# Side-chain edits in a minibinder against an actinomycete NIPSNAP domain-containing protein

Target sequence: MIYELREYTVIPGRMPELVKRFNEYTLRLFKKHDIDCVFCTLTAIGENSHNELIYVVRFESSADRDEKWTTFVADPEWVEALELSEKAAGGPLVSSIRNRILSSAAFE

Starting binder sequence: SIAEELIEELKEALAEKDLKRIAEVMRRLLENNVILDIEDVPRVMLHYAREHGDKEAAAKVAKKVYYLYEESRRNPEKLEEIVREIFGS

Backbone model:
Amino acid sequence: MIYELREYTVIPGRMPELVKRFNEYTLRLFKKHDIDCVFCTLTAIGENSHNELIYVVRFESSADRDEKWTTFVADPEWVEALELSEKAAGGPLVSSIRNRILSSAAFE
Amino acid sequence: SIAEELIEELKEALAEKDLKRIAEVMRRLLENNVILDIEDVPRVMLHYAREHGDKEAAAKVAKKVYYLYEESRRNPEKLEEIVREIFGS
């Protein structure tokens, strides 16, 4: 199992539209592509509070991750989700994204 | 920002099918730690579809760009070889 931590820095004022995109498209499309979203949260306190969305997805392997993201990025529903949400907001929702690919260890 | 400039240059290089330029832009993305993510790749696809009026070709390009980015992160020294494998003949 590998995990991917994803951190979205959200353009001020556009968090509601990003949450809406997650609820209407992103999380459903993760299920469609068998991408296991472990959690999806907003940063309440800390650096970038109010303007940061953090989520973790899980894959069986590096190869599983490559296959699933490759098909996800070309899904017309995902392209539509980006288009509609950005049209509604008047531009991009996210100013930057950071990720880390995480391995598990035997934590008992 | 440098990230926005590089993504715009990538769009142009893909439209021109200029393999050397694709490799150079990708190298600069990697050198500047620019993440070419699941949200960025579809934007390249939308641009390509609008320029060429072919949504199916745009989807194919999106898969190629994502694969190029991921393989280049793993093997940056082989970037030009990877570009030729993905976009060559």
């Amino acid at each position: 199992m590998i995990y991917e931590l994803r951190e979205y820095t959200v353009i001020p004022g556009r968090m509601p539209e990003l949450v809406k995109r997650f609820n209407e498209y992103t999380l459903r499309l993760f299920k469609k592509h068998d991408i296991d979203c472990v959690f999806c949260t907003l940063t309440a306190i800390g650096e970038n509070s109010h303007n940061e969305l953090i989520y973790v997805v899980r894959f069986e392997s590096s190869a599983d991750r490559d296959e699933k993201w490759t098909t996800f990025v070309a899904d017309p529903e995902w392209v539509e989700a980006l288009e509609l949400s950005e049209k509604a907001a008047g531009g991009p929702l996210v100013s930057s994204i950071r990720n880390r690919i995480l391995s598990s260890a035997a934590f008992e | 920002s440098i990230a926005e400039e590089l993504i715009e240059e990538l769009k142009e290089a893909l439209a021109e099918k200029d393999l050397k330029r694709i490799a150079e832009v990708m190298r600069r993305l990697l050198e500047n730690n620019v993440i070419l993510d699941i949200e960025d790749v579809p934007r390249v696809m939308l641009h390509y579809a609008r320029e060429h009026g072919d949504k199916e070709a745009a989807a194919k390009v999106a898969k190629k760009v994502y694969y190029l980015y991921e393989e280049s992160r793993r093997n940056p020294e082989k970037l030009e070889e990877i570009v030729r494998e993905i976009f060559g003949s």

The site on this NIPSNAP domain-containing protein comprises a helical surface from Arg65 to Glu86, the nearby Arg21, and strand residues including Arg6, Tyr8, Ile97 and Asn99. The 89-residue binder meets it with a loop and its third and fourth helices. All structures and binding outcomes here are computational predictions, not experimental measurements.

Each step edits the best binder so far, called the template, and is compared with it.

## Isoleucine 35 to glycine and alanine 59 to methionine

Binder Ile35, in the loop, grazes target Ile97 and Asn99, while Ala59, in helix 4, grazes target Ala74. Together the edits are predicted to be neutral, and neither is kept. Gly35 has no stable partner and Met59 rests against target Pro76, suggesting some tolerance at these margins.

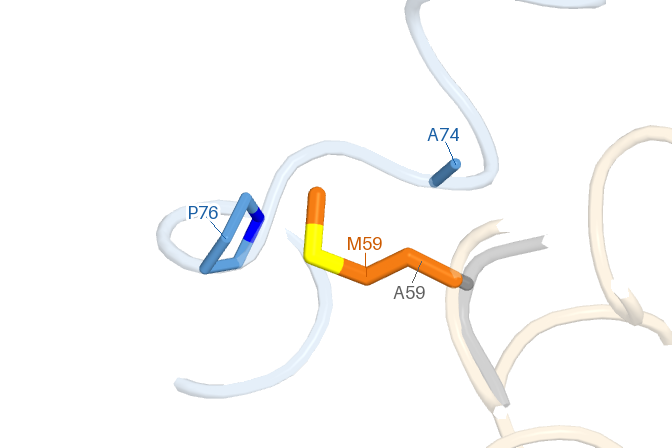
Alanine 59 to methionine, with the old side chain gray, the new one orange, and target Ala74 and Pro76 blue. In every panel, a dashed line is a polar contact in that particular model; the text follows the consensus of the predictions, so the two can differ.

## Methionine 45 to glutamine

In binder helix 3, Met45 lies against target Val79. Glutamine leaves predicted affinity essentially unchanged, so the template stands. Gln45 only brushes target Val73, Ala74 and Val79, but new contacts may compensate: binder Pro42 reaches Val79, and binder Arg73 hydrogen-bonds to target Asn99.

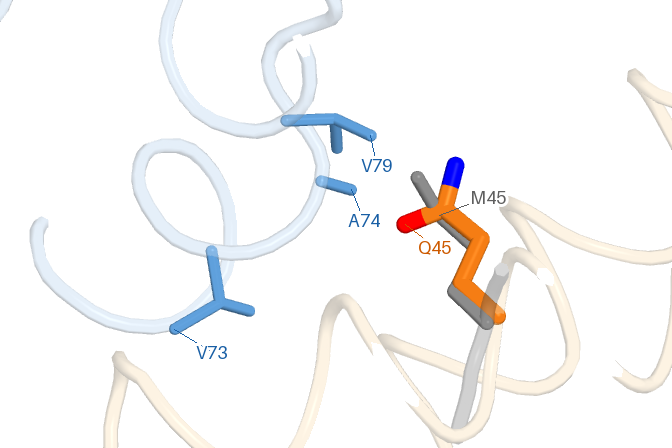
Methionine 45 to glutamine, with target Val73, Ala74 and Val79.

## Glutamate 70 to leucine

Glu70, in binder helix 4, forms a salt bridge with target Arg65 but sits near the like-charged target Asp66. With leucine the modelled interface improves greatly, and this variant becomes the template. Leu70 settles against Asp66, and binder Arg73 no longer lies close to Arg65. Relief of these charge repulsions probably outweighs the lost salt bridge.

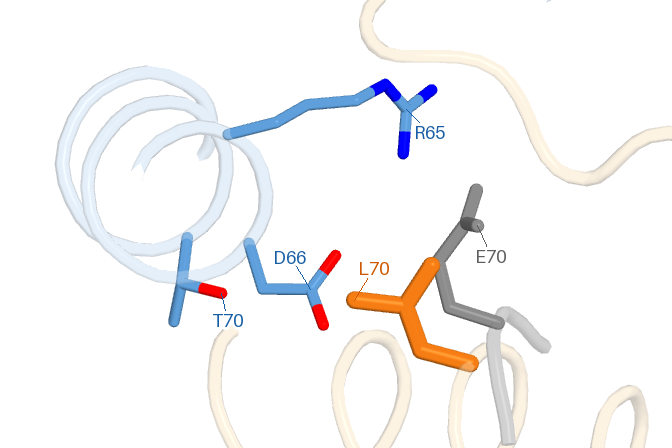
Glutamate 70 to leucine, with target Arg65, Asp66 and Thr70.

## Proline 42 to glutamine and tyrosine 66 to glutamate

Binder Pro42, in helix 3, contacts target Val79 and Leu82; Tyr66, in helix 4, covers target Trp69 and Thr70. The predicted loss is large. The binder cannot be placed reliably, so its new contacts are unknown. Polar replacements may suit these largely nonpolar surfaces poorly, though either edit could be responsible.

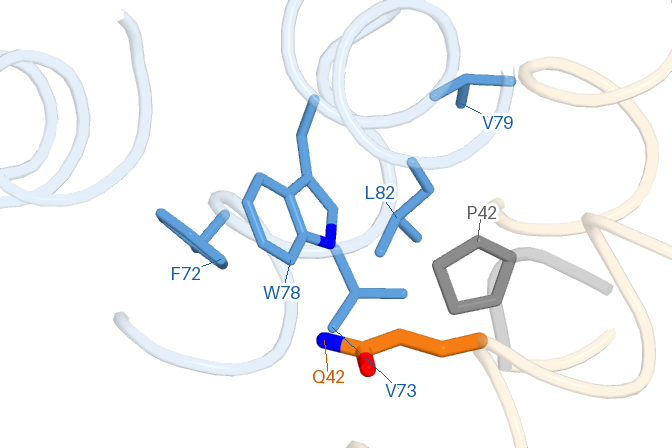
Proline 42 to glutamine, with target Val73, Trp78, Val79 and Leu82.

## Alanine 59 to methionine and leucine 70 to histidine

On binder helix 4, Ala59 skims target Ala74 and Leu70 rests against target Asp66. This variant underperforms severely in silico. Met59 grazes target Ala74 and Pro76, His70 only brushes target Arg65, and the binder loop loses packing against target Arg6 and Trp78. Histidine, more polar than leucine, is the likelier cause, since Met59 also appears in a neutral pair.

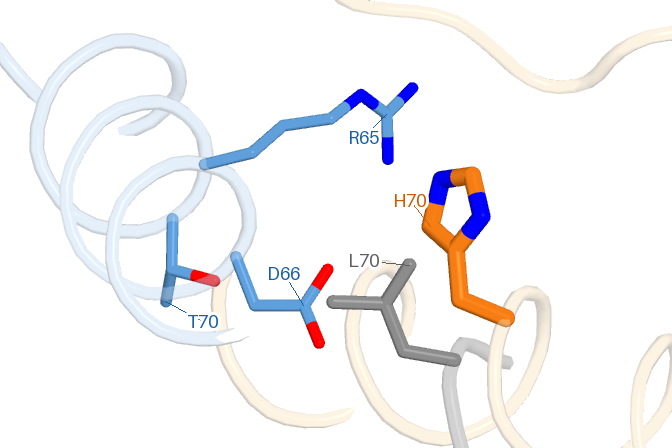
Leucine 70 to histidine, with target Arg65, Asp66 and Thr70.

## Arginine 50 to leucine

Arg50, in binder helix 3, makes marginal contact with target Glu83. Predicted affinity falls with leucine. Leu50 finds no lasting partner, although binder Pro42 and Ala59 gain contacts. A positive charge near Glu83 may help even without a persistent salt bridge.

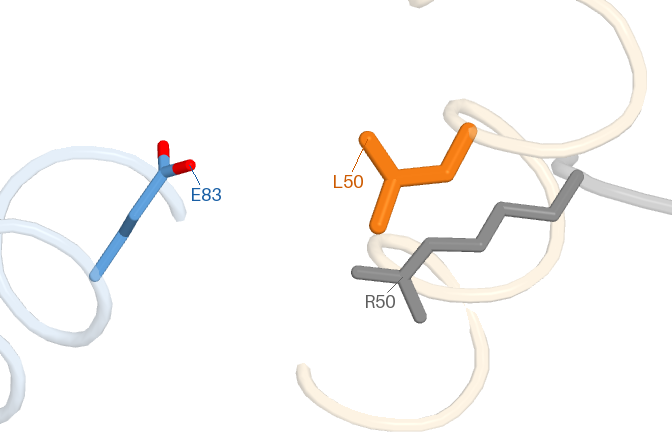
Arginine 50 to leucine, with target Glu83.

## Isoleucine 38 to methionine and tyrosine 66 to valine

Binder Ile38, in the loop, nestles among target Arg6, Trp69, Phe72 and Val73, and its backbone hydrogen-bonds to target Trp78. Binder Tyr66 covers target Trp69 and Thr70. The modelled interface deteriorates sharply. Met38 loses Arg6, Val66 loses Trp69, and binder Glu39 and Lys63 also shed contacts. A flexible chain in the pocket and a missing aromatic ring could each loosen the fit.

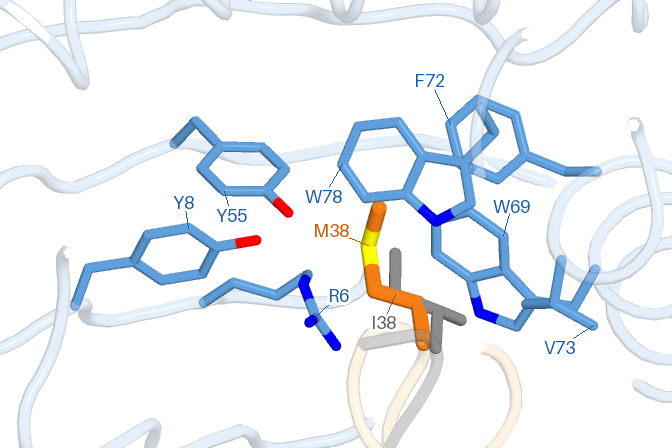
Isoleucine 38 to methionine, with target Arg6, Trp69, Phe72, Val73 and Trp78.

## Aspartate 37 to tryptophan and glutamate 39 to tyrosine

In the binder loop, Asp37 forms a salt bridge with target Arg6 and touches Ile97. Binder Glu39 pairs with target Arg21, hydrogen-bonds to Tyr8, and lies along Tyr8, Trp78, Leu82 and Ile97. The edits are predicted to be strongly deleterious. No dependable binding arrangement emerges, plausibly because bulky, uncharged rings replace the partners of both target arginines.

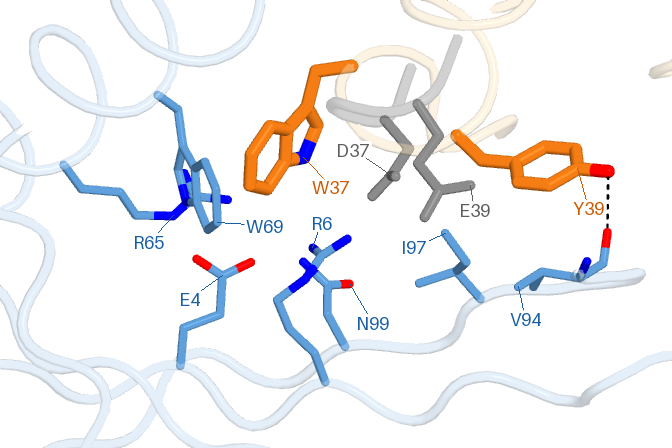
Aspartate 37 to tryptophan and glutamate 39 to tyrosine, with target Arg6, Trp69, Ile97 and Asn99.

## Methionine 45 to isoleucine and lysine 63 to phenylalanine

Binder Met45 contacts target Ala74 and Val79, while Lys63, in helix 4, spans target Thr70 and Ala74. A large predicted loss follows. Ile45 disengages, Phe63 retains only Thr70, and binder Glu39 loses target Leu82. Long, flexible side chains may follow this surface better, but the two effects cannot be separated.

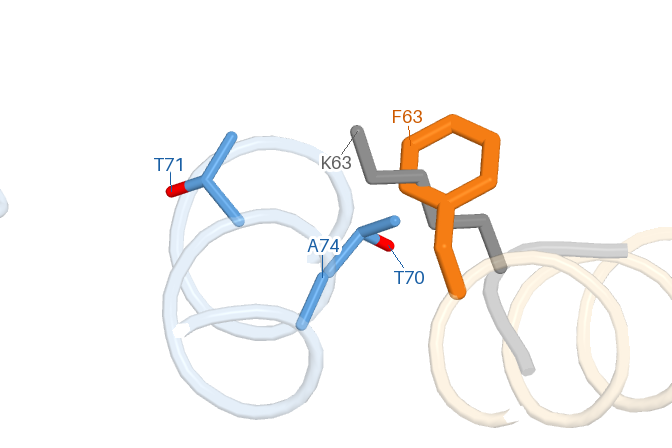
Lysine 63 to phenylalanine, with target Thr70, Thr71 and Ala74.

## Isoleucine 35 to glutamate

Binder Ile35 makes only glancing contact with target Asn99. The glutamate variant outperforms the template in silico and replaces it, carrying Leu70 forward. Glu35 hydrogen-bonds to Asn99, which probably explains the gain, since a hydrocarbon side chain cannot do so.

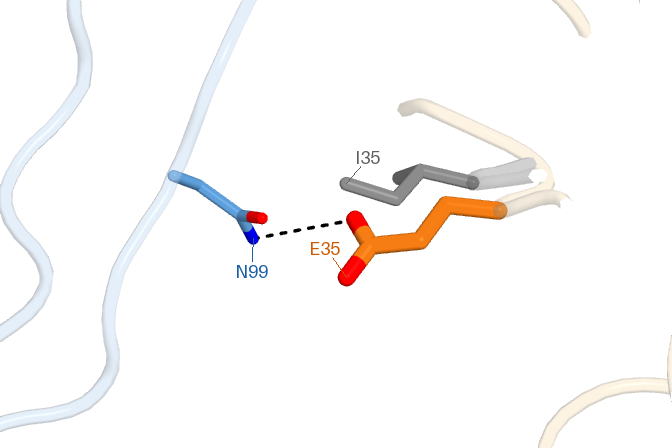
Isoleucine 35 to glutamate, with target Asn99.

## Methionine 45 to tyrosine

Binder Met45 still lies against target Ala74 and Val79. The edit is predicted to be deleterious. Tyr45 holds no stable contact and binder Pro42 loses Val79, although binder Ile38 gains target Phe72. In this template, the ring apparently fails to settle against the target.

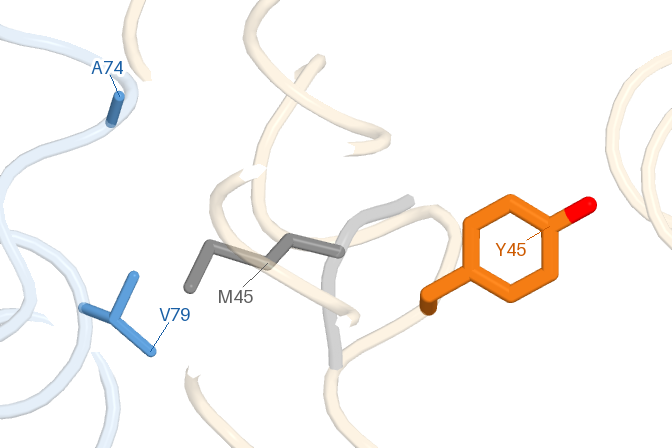
Methionine 45 to tyrosine, with target Ala74 and Val79.

## Glutamate 39 to tryptophan

Binder Glu39 joins target Arg21 and Tyr8 through polar bonds while touching Trp78, Leu82 and Ile97. Predicted affinity falls steeply. Trp39 keeps a hydrogen bond to Tyr8 and reaches target Trp69 and Phe72, but the salt bridge disappears, as do the hydrogen bonds of binder Glu35 and the Ile38 backbone. The large ring seems to disturb the loop as well as removing its charge at this position.

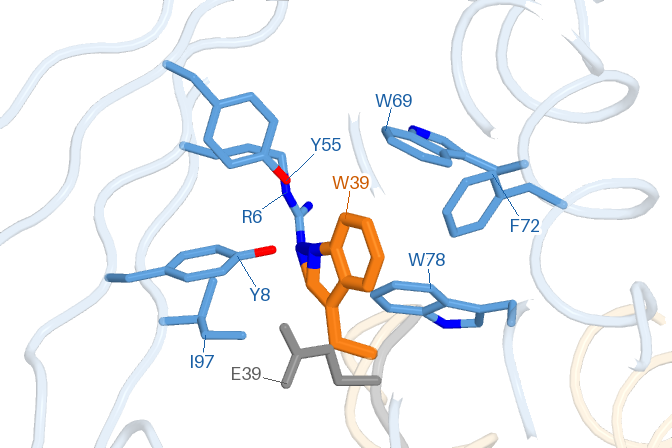
Glutamate 39 to tryptophan, with target Tyr8, Trp69, Phe72, Trp78 and Ile97.

## Glutamate 35 to serine

Binder Glu35 hydrogen-bonds to target Asn99. With serine, the modelled interface deteriorates. Ser35 has no steady partner, probably because it is too short. Among other shifts, binder Glu39 loses its packing against target Tyr8 and approaches the like-charged target Glu86.

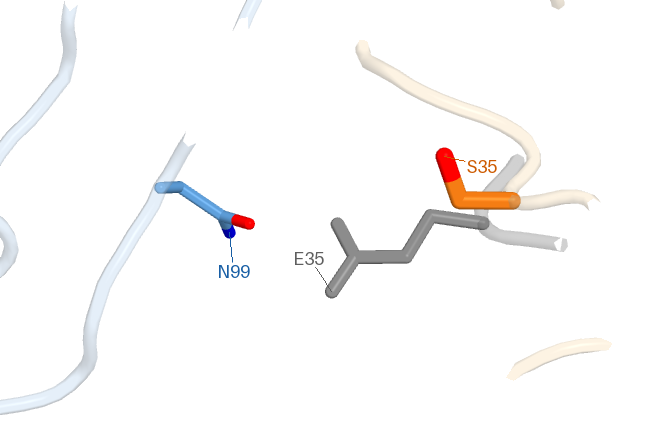
Glutamate 35 to serine, with target Asn99.

## Isoleucine 38 to phenylalanine

Binder Ile38 contacts target Arg6, Trp69 and Val73, with a backbone hydrogen bond to Trp78. Phenylalanine brings a large predicted loss. Its ring adds packing against target Phe72 and Trp78, yet the backbone bond vanishes and binder Glu35, Asp37 and Glu39 all lose contacts. Despite gains elsewhere, the extra bulk probably unseats the loop.

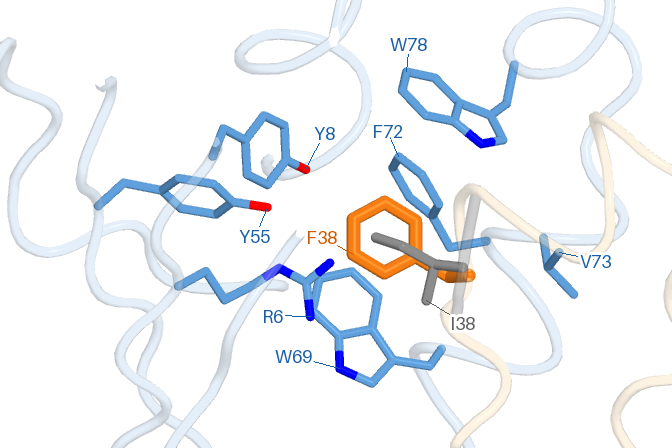
Isoleucine 38 to phenylalanine, with target Arg6, Trp69, Phe72, Val73 and Trp78.

## Glutamate 35 to arginine and glutamate 39 to valine

Binder Glu35 bonds to target Asn99, and binder Glu39 engages target Arg21, Tyr8 and their nonpolar neighbours. The variant underperforms in silico. Arg35 keeps the Asn99 bond and adds one to the backbone of target Ile97, but sits near the positive target Arg6. Val39 touches only target Leu82 and Ile97. Either repulsion or the loss of Glu39's polar bonds could explain the result.

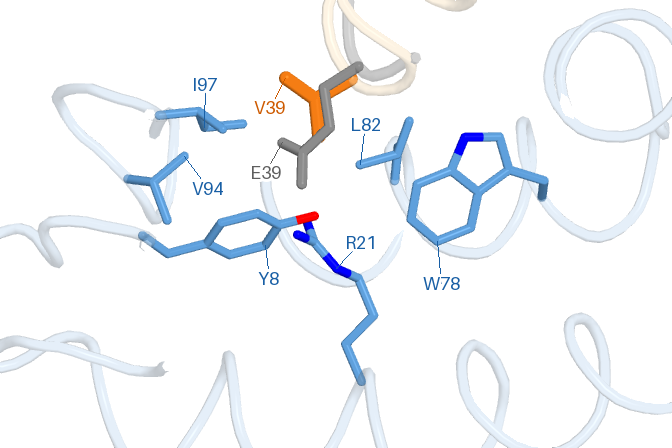
Glutamate 39 to valine, with target Tyr8, Arg21, Trp78, Leu82 and Ile97.

## Isoleucine 38 to tyrosine and arginine 43 to asparagine

Binder Ile38 occupies the pocket beside target Trp69, while Arg43, in helix 3, forms a salt bridge with target Glu86. Predicted affinity falls far below the template's. The binder's placement is too uncertain to assign contacts. Crowding at position 38 would agree with the phenylalanine result, although removing Arg43's charge may also matter.

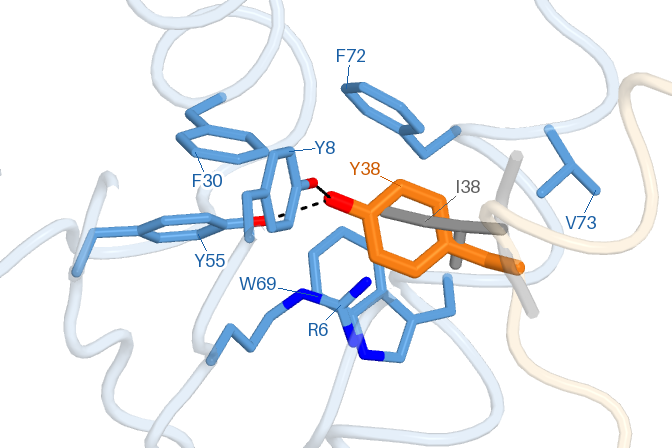
Isoleucine 38 to tyrosine, with target Arg6, Tyr8, Trp69, Phe72 and Val73.

## Leucine 14 to valine and methionine 45 to tyrosine

Leu14, in binder helix 1, has no stable target contact, whereas binder Met45 touches target Ala74 and Val79. The pair yields a predicted gain, and both edits are kept. Val14 remains out of contact, Tyr45 now rests against Val79, and binder Ile38 adds packing against target Phe72 and Trp78. Because Tyr45 alone underperforms on the same template, Val14 makes the difference in this pairing. The contacts do not explain how, though altered packing within the binder is possible.

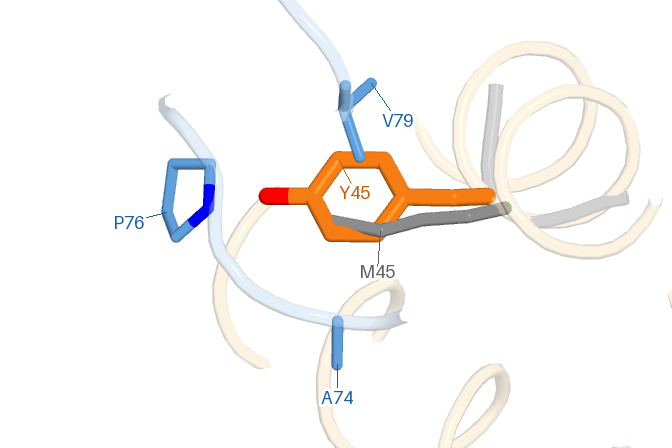
Methionine 45 to tyrosine, with target Ala74, Pro76 and Val79.

## The combined edits and what the target wants

The best design carries leucine 14 to valine, isoleucine 35 to glutamate, methionine 45 to tyrosine and glutamate 70 to leucine. It far outperforms the starting design in silico, and its interface is modelled with confidence.

Final binder sequence: SIAEELIEELKEAVAEKDLKRIAEVMRRLLENNVELDIEDVPRVYLHYAREHGDKEAAAKVAKKVYYLYLESRRNPEKLEEIVREIFGS

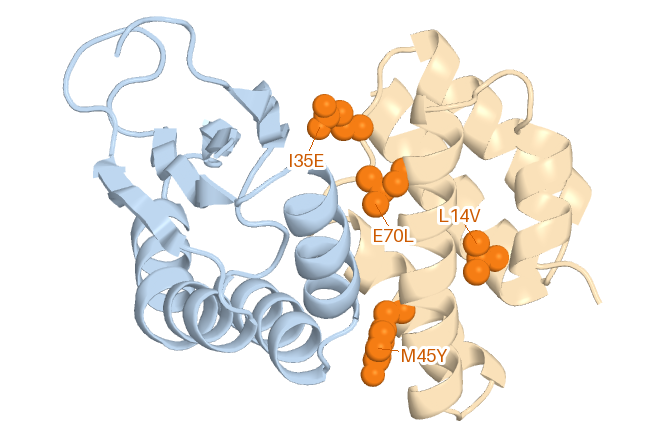
The final complex, with the target pale blue, the binder pale orange, and side chains that differ from the start as orange spheres.

The predictions favor an acidic binder loop around a compact hydrophobic residue. Binder Glu35 hydrogen-bonds to target Asn99, while binder Asp37 and Glu39 pair with target Arg6 and Arg21, respectively. Between them, Ile38 fits the target's aromatic pocket while preserving the backbone bond to Trp78. Every variant with an aromatic ring at binder positions 37 to 39 shows a large predicted loss.

Along the binder helices, the clearest preference is for leucine at position 70, rather than an acid beside target Asp66. The predictions also favor keeping Arg50 near target Glu83. Paired edits more tentatively support binder Pro42 against target Val79 and Leu82, Arg43 opposite target Glu86, and Lys63 and Tyr66 over the target helix bearing Trp69 and Thr70. Position 45 depends on context: methionine and glutamine fare alike, while tyrosine is favored only alongside Val14. Overall, added bulk is best avoided where it costs the loop its hydrogen bonds and salt bridges.